# Mutating a minibinder against a HAD family phosphatase

The target was a haloacid dehalogenase (HAD) family phosphatase from Pasteurella multocida, possibly a single domain of it.

Target sequence: MLGLYELLHFLKARHIKMAVATSSFPKIIQAVFDKLKLWGYFILQCSADDEQLGKPHPAVYLKTIQKLGISSKECLVIEDSIVGLIAAKAANLRTFIVNTHYQNAQFAIADARLPTRLDVIKKLEDD

Its site combined β-strands with neighboring helices and loops. The 93-residue binder met it with an N-terminal strand, a loop and several helices.

Starting binder: SSYAIMSILSEKEFAEVFAEILEDVKKNPKAKKAMEKKLDKYKNTKAGKKLKAVFENPDALKDPEFYKALKDDQQPKFKEFDDDFELVFRYLN

Folding the sequences together gives this model.
């Protein structure tokens, strides 16, 4: 999980709200958050509890925006997968792809394509 | 102040961490016994069979049908299944 805590600390220090939008069920989210000690970073954990609405369907992102009470223009999504990218773009969200294959053409619709979360930090510092 | 960043942790990382949690269950005698009891309780369901397969070999979490099996289970008490496995995971804390 390269760069995860570095990015979380960076965002927390800047008072940027963080949310999880996932296809995982609530009890799996709880178990993962307990193991990774994530409860102090994310203000919202939103689950797609209907498999028909799982990524690439945008529903989990739309639900998350609604619960956050913010416009889509005030959100950034960090995804590593094509199905997550499709879901986020279908929700009209600015989306960075972060993975080791980021230059692959399937990711061309991303607003940025970066190899690591550390590169996300560098990009956000330049903004 | 209204800006938000979402999904920083990937679905793949969720699955990988969950596989690690299942390995931790195997190493804890109380958690392992509780898990085996719950797997037996649900042995005749798609979800129970899939979770048993994942518990025995965590690489089965790479199967994209895992979450579909949890939803496609024809048992009316899907929430009960989820709550039962939360109790297993509490032995790890």
């Amino acid at each position: 999980m390269l760069g995860l805590y570095e990015l979380l600390h960076f965002l927390k220090a800047r008072h940027i709200k963080m949310a999880v939008a996932t296809s995982s069920f609530p009890k799996i989210i709880q178990a993962v958050f307990d193991k990774l000690k994530l409860w102090g970073y994310f203000i919202l954990q939103c689950s797609a509890d209907d498999e028909q609405l799982g990524k690439p369907h945008p529903a989990v992102y739309l639900k998350t925006i609604q619960k956050l009470g913010i416009s889509s223009k005030e959100c950034l999504v960090i995804e590593d997968s094509i199905v997550g990218l499709i879901a986020a773009k279908a929700a009209n969200l600015r989306t960075f792809i972060v993975n080791t294959h980021y230059q692959n053409a399937q990711f061309a619709i991303a607003d940025a394509r970066l190899p690591t979360r550390l590169d996300v930090i560098k990009k956000l510092e330049d903004d | 102040s209204s800006y938000a960043i979402m999904s920083i942790l990937s679905e793949k990382e969720f699955a990988e961490v969950f596989a690690e949690i299942l390995e931790d269950v195997k190493k804890n005698p109380k958690a392992k016994k509780a898990m085996e009891k719950k797997l037996d309780k649900y042995k005749n369901t798609k979800a129970g069979k899939k979770l048993k397969a994942v518990f025995e070999n965590p690489d089965a979490l790479k199967d994209p049908e895992f979450y579909k099996a949890l939803k496609d289970d024809q048992q009316p008490k899907f929430k009960e299944f989820d709550d039962d496995f939360e109790l297993v995971f509490r032995y790890l804390n």

All structures and changes in binding described here were predicted, not measured.

## Step 1: Tyr3Asn/Ala4Trp/Asp83Tyr

For Tyr3Asn/Ala4Trp/Asp83Tyr, the predicted binding verdict was unfavorable. The binder adopted a different pose, in which strand positions 3 and 4 lost their backbone hydrogen bonds to target Lys17, Glu74 and Leu76. Uncharged Tyr83 also gave up a salt bridge to target Lys27. The starting design remained the running best.

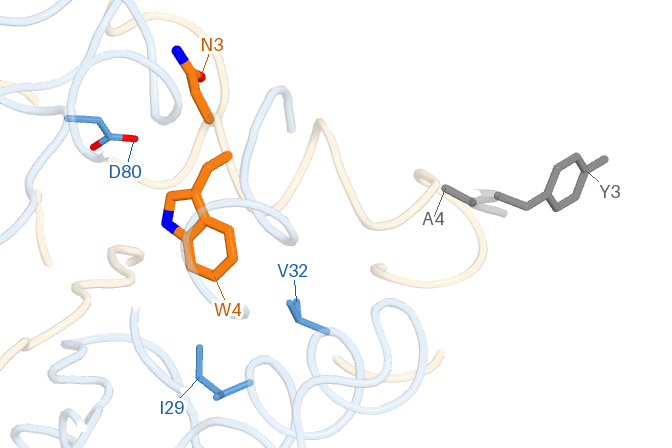
Ala4Trp and Tyr3Asn with target Ile29, Val32 and Asp80, the old binder overlaid on the new pose (old side chains gray, new orange, target blue). These views use one predicted model apiece and draw its polar contacts as dashes; only those that persist from model to model count as bonds in the text.

## Step 2: Val17Leu/Asp82Trp/Asp83Tyr

Variant Val17Leu/Asp82Trp/Asp83Tyr showed essentially no change in computed affinity and was not kept. In the binder's first helix, Leu17 still touched target Val32, Lys35 and Leu36, but not Met1. Trp82 added contact with target Ile28, perhaps offsetting the salt bridge lost at position 83.

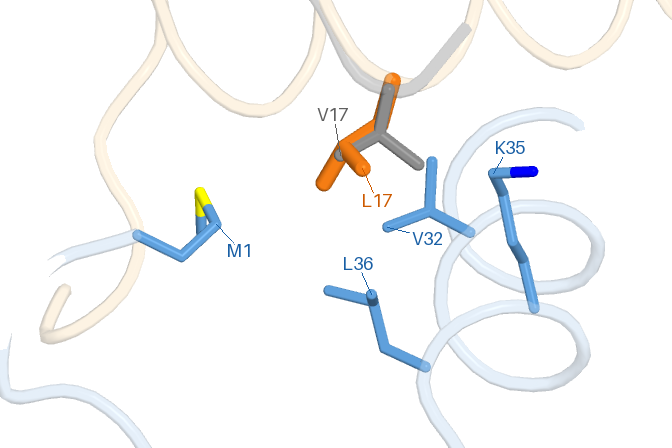
Val17Leu with target Met1, Val32, Lys35 and Leu36.

## Step 3: Leu9Val/Ile21Gln/Phe89Ile

The model suggested that Leu9Val/Ile21Gln/Phe89Ile left affinity far lower. No reliable pose emerged. The original residues had covered target Ala31, Val32 and Leu36, a nonpolar patch that smaller or more polar side chains probably suited less well.

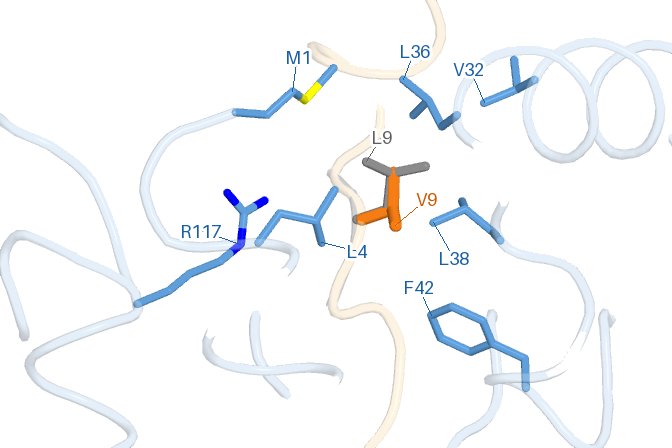
Leu9Val with target Met1, Val32, Leu36 and Leu38.

## Step 4: Tyr3Asn/Ser7Pro/Lys71Leu

For Tyr3Asn/Ser7Pro/Lys71Leu, the predicted verdict was strongly unfavorable. The binder could not be placed with confidence. Tyr3 had rested against target Cys75 and Leu76, Ser7 had hydrogen-bonded to target Ala19, Ala21 and Tyr61, and Lys71 to target Asp49. Which change mattered most was unclear.

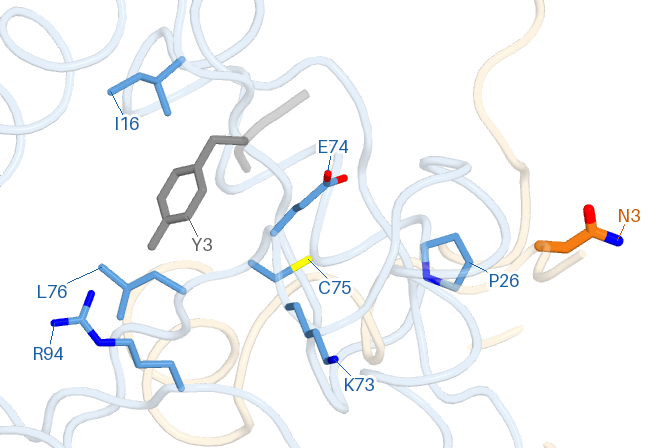
Tyr3Asn overlaid on the earlier pose, with target Glu74, Cys75 and Leu76.

## Step 5: Ile8Leu/Glu11Gln

Variant Ile8Leu/Glu11Gln gained predicted affinity and became the running best. In the binder's loop, Leu8 kept contact with target Phe42 and traded target Leu8 and Met18 for Val20, Phe33 and Leu38, a hydrophobic cluster suited to leucine. Neutral Gln11 lost the salt bridge to target Lys55.

The pose also shifted, and the strand slid by one residue: binder Ala4 now paired with target Lys17 and Ala19, as Ile5 had before.

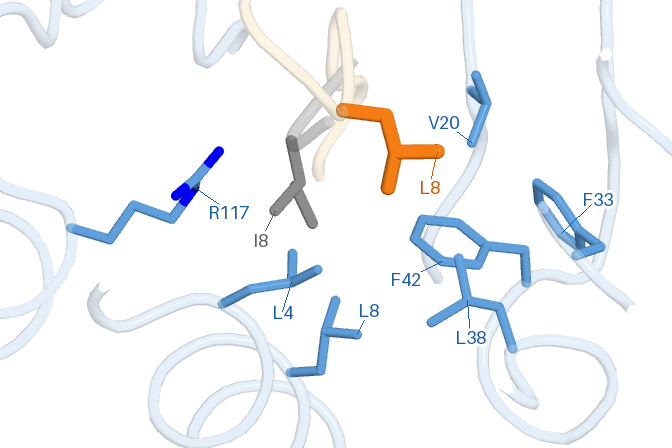
Ile8Leu with target Val20, Phe33, Leu38 and Phe42.

## Step 6: Tyr3His/Ala4Val/Glu86Gly

The model suggested that Tyr3His/Ala4Val/Glu86Gly raised affinity, making it the running best. His3 preserved the tyrosine's contacts, while Gly86 dropped a salt bridge to target Lys27. Val4, a β-branched residue suited to strands, added packing against target Leu11, Ile16, Leu76 and Ile78. That was a plausible source of the gain, though it was not tested alone.

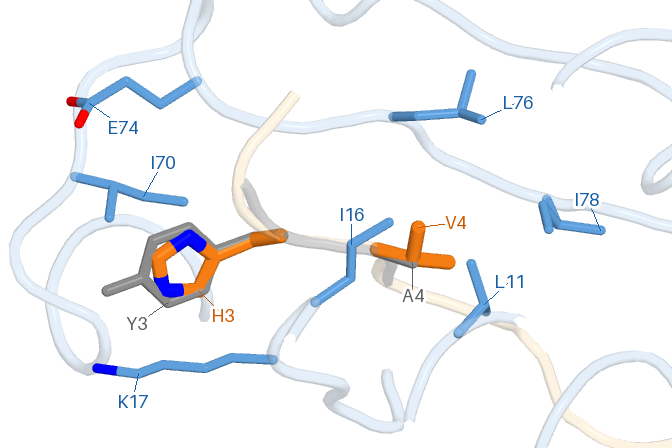
Tyr3His and Ala4Val with target Leu11, Ile16, Lys17, Leu76 and Ile78.

## Step 7: Glu13His/Asp24Glu/Phe89Tyr

For Glu13His/Asp24Glu/Phe89Tyr, the predicted verdict was strongly unfavorable. No dependable pose was found. Glu13 and Asp24 had formed salt bridges with target Arg117 and Lys35, and Phe89 had touched target Ala31. Removing the first charge, lengthening the second or adding a hydroxyl to the ring could each have contributed.

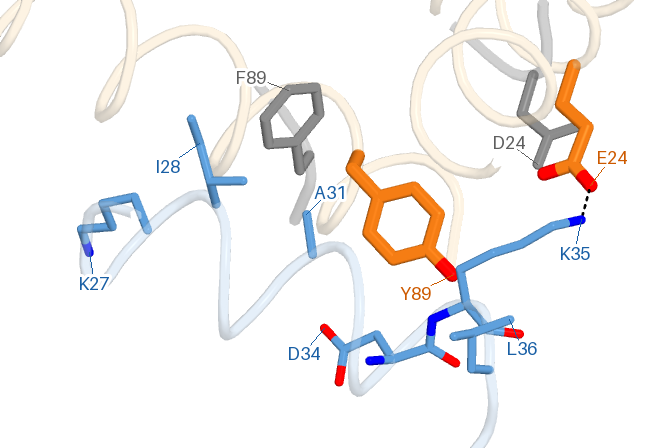
Phe89Tyr and Asp24Glu with target Lys27, Ala31 and Lys35.

## Step 8: Val17Phe/Glu20Asn/Phe89Glu

Variant Val17Phe/Glu20Asn/Phe89Glu showed a large loss in computed affinity. Despite its bulk, Phe17 lost target Met1 and Leu36. Asn20 and Glu89 made no lasting contact, and binder Ile21 left target Ala31 and Val32. Poorer coverage of this nonpolar helix face was a likely cause.

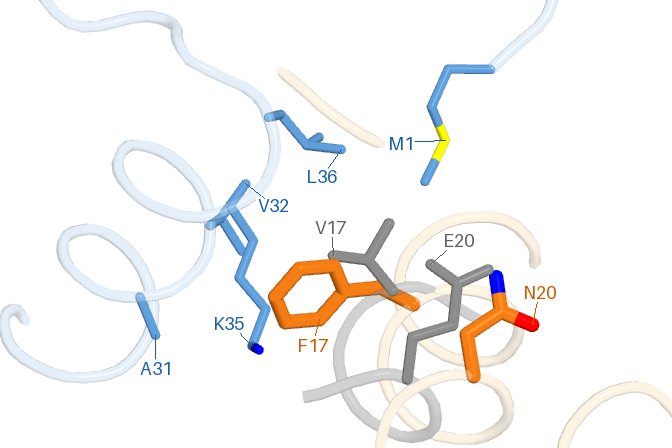
Val17Phe and Glu20Asn with target Met1, Val32, Lys35 and Leu36.

## Step 9: His3Tyr/Gln75Arg

The model suggested that His3Tyr/Gln75Arg left affinity about where it was, so the running best stood. Either ring at position 3 made the same contacts. Helical Arg75 formed a new salt bridge with target Glu51, to no evident benefit.

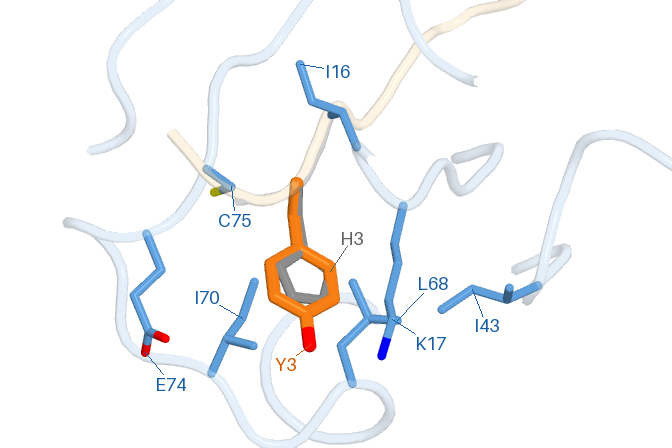
His3Tyr with target Lys17, Leu68, Ile70 and Cys75.

## Step 10: Met6Phe/Phe14Met/Phe18Leu

For Met6Phe/Phe14Met/Phe18Leu, the predicted verdict was unfavorable. On the strand, Phe6 extended methionine's packing on target Leu8 and Phe42 to Leu7, Leu11, Met18 and Ile78. In the helix, Met14 lost target Ile28 while Leu18 kept it. The wider contact did not yield a better design.

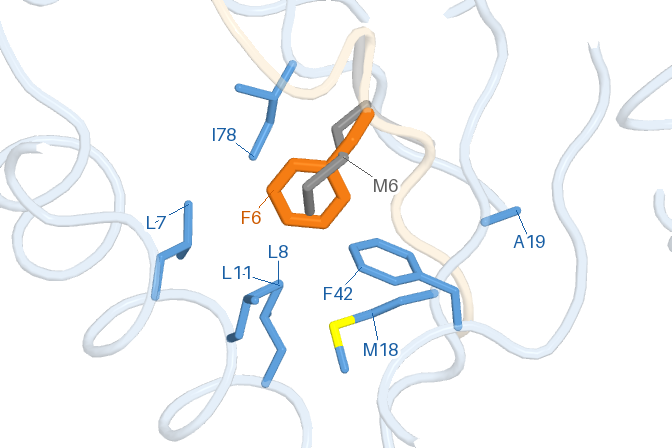
Met6Phe with target Leu7, Leu8, Leu11, Met18 and Phe42.

## Step 11: Ser1Asn/Val4Ile/Asp82Tyr

Variant Ser1Asn/Val4Ile/Asp82Tyr lost predicted affinity. Ile4 reached nothing beyond valine's partners, and position 1 moved from target Cys75 to Leu76. Tyr82 lay against target Phe25 and Ile28 but lacked aspartate's hydrogen bond to the target Lys27 backbone, one possible cost.

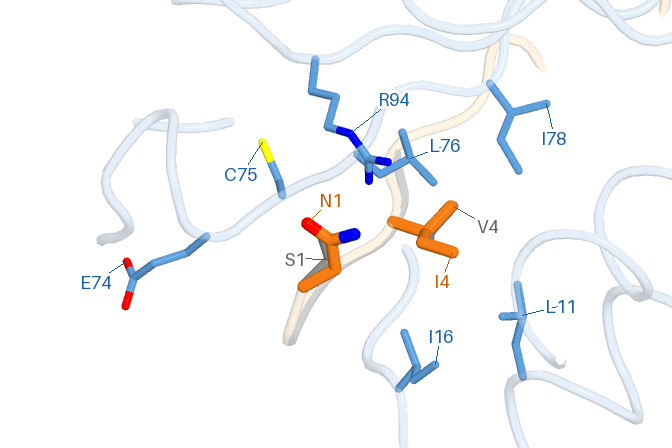
Val4Ile and Ser1Asn with target Leu11, Ile16, Cys75 and Leu76.

## Step 12: Met6Ile/Glu13Gln

The model suggested that Met6Ile/Glu13Gln left affinity far lower. Shorter, branched Ile6 kept the strand pairing but no longer reached target Leu8. Gln13, shaped like glutamate but uncharged, lost the salt bridge to target Arg117. Either loss could have been responsible.

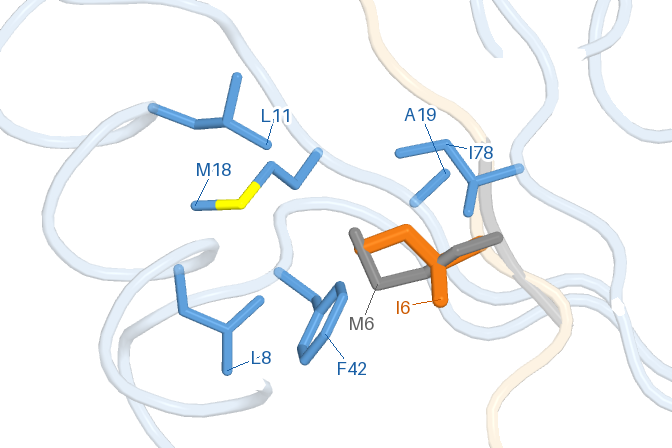
Met6Ile with target Leu8, Ala19 and Phe42.

## Step 13: Ile5Leu/Phe18Leu/Glu20Tyr

For Ile5Leu/Phe18Leu/Glu20Tyr, the predicted verdict was unfavorable. Leu5 retained its backbone hydrogen bonds but exchanged target Ala19 and Leu68 for Val77. Leu18 lost steady contact with target Ile28, and Tyr20, like glutamate, only grazed target Lys35. Side-chain shape may have mattered as much as hydrophobicity.

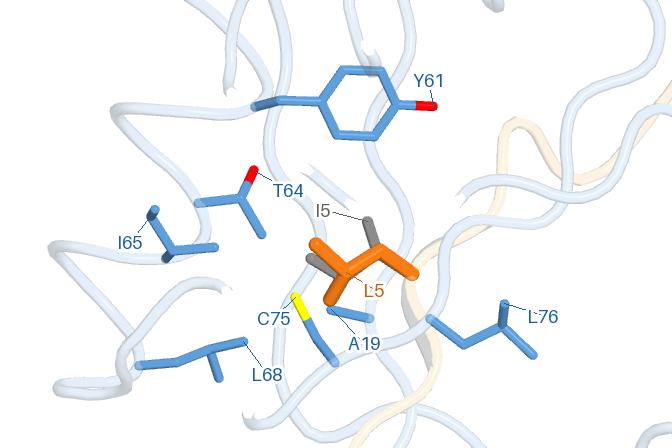
Ile5Leu with target Ala19, Tyr61, Leu68 and Cys75.

## Step 14: Ile5Arg/Leu9Ala/Ser10Ala

Variant Ile5Arg/Leu9Ala/Ser10Ala showed a large loss in predicted affinity. Its placement was uncertain. Arginine brought charge to a position that had packed among target Ala19, Tyr61 and Leu68, probably a poor match. The alanines trimmed side chains that had touched target Met1, Leu36 and Asp80.

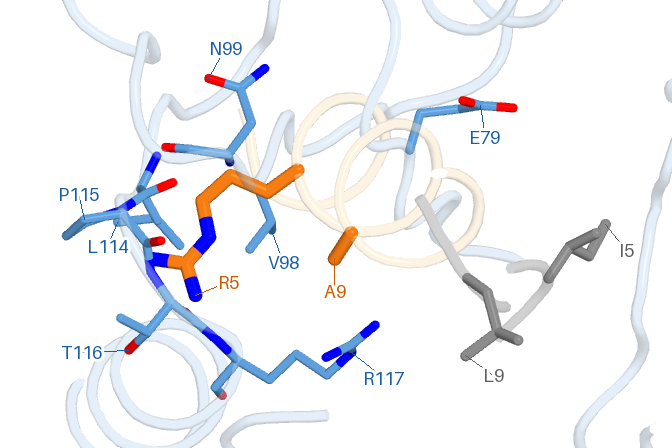
Ile5Arg and Leu9Ala overlaid on the earlier pose, with target Glu79, Leu114 and Arg117.

## Step 15: Phe14Met/Val17Leu/Asn93His

The model suggested that Phe14Met/Val17Leu/Asn93His left affinity far lower. Met14 again lost target Ile28, but Leu17 kept all of valine's partners, and His93 preserved the hydrogen bond to target Asp34. The contacts did not explain so large a drop.

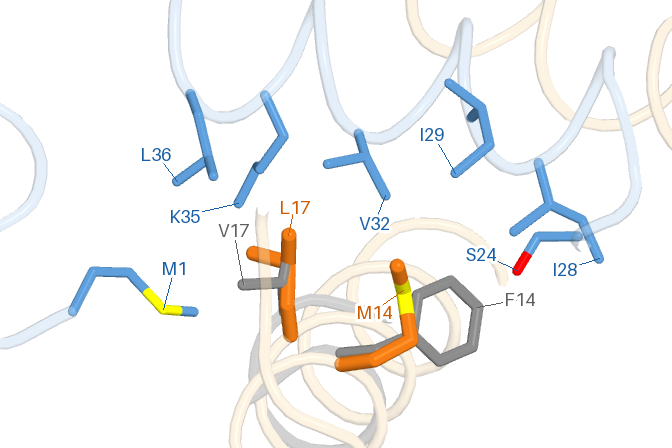
Val17Leu and Phe14Met with target Ile28, Val32 and Leu36.

## Step 16: Ser7Pro/Phe14Glu/Gln74Leu

For Ser7Pro/Phe14Glu/Gln74Leu, the predicted verdict was strongly favorable, and it became the running best. Pro7 traded hydrogen bonds with target Ile78 and Asp80 for packing on Glu79, in a different strand register from step 4. Glu14 gave up target Ile28 and Val32 but hydrogen-bonded to target Ser24, so an aromatic ring was not required there.

Where glutamine had made no steady contact, Leu74 packed against target Phe25, as binder Phe85 now did too, while binder Leu70 withdrew. Better burial of that ring may have helped, but no mutation was isolated.

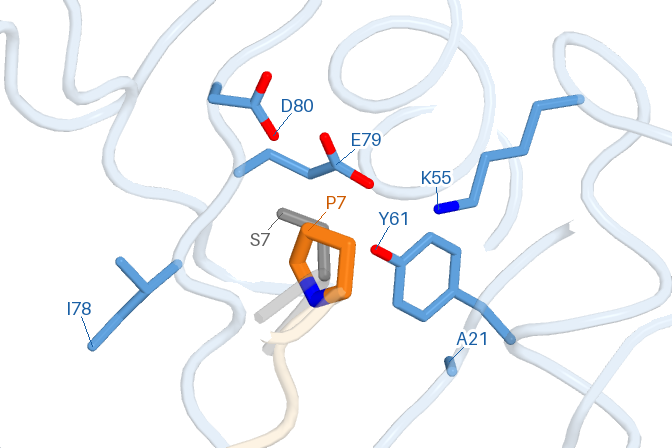
Ser7Pro with target Ile78, Glu79 and Asp80.

## What the predictions favored

The best design combined the mutations of steps 5, 6 and 16, and was predicted to bind far better than the start.

Final binder: SSHVIMPLLSQKEEAEVFAEILEDVKKNPKAKKAMEKKLDKYKNTKAGKKLKAVFENPDALKDPEFYKALKDDLQPKFKEFDDDFGLVFRYLN

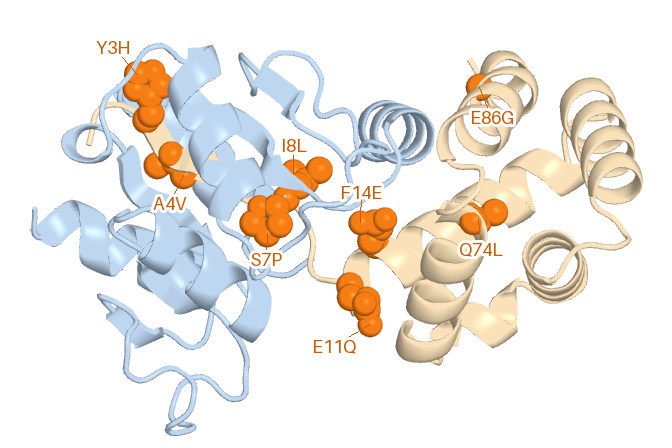
The final complex, target pale blue and binder pale orange, with side chains that differ from the start as orange spheres.

The predictions favored a binder strand whose backbone paired with target Lys17, Ala19 and Ala21 on one side and Glu74, Leu76 and Ile78 on the other. It carried histidine or tyrosine at position 3, then hydrophobic Val4, Ile5 and Met6, with Pro7 and Leu8 following in the loop.

Binder Leu9, Val17, Phe18, Ile21 and Phe89 supplied nonpolar cover for the target surface from Ile28 to Leu36, while Leu74, Phe78 and Phe85 gathered around target Phe25. Acidic Glu13, Asp24 and Asp82 met target Arg117, Lys35 and Lys27, respectively, and polar Glu14 met target Ser24.

Changes to avoid, judging only from combined mutations, were charging or reshaping Ile5, shrinking Leu9, neutralizing Glu13, and replacing Met6, Phe18 or Phe89. Added bulk or an extra salt bridge did not reliably improve predicted binding.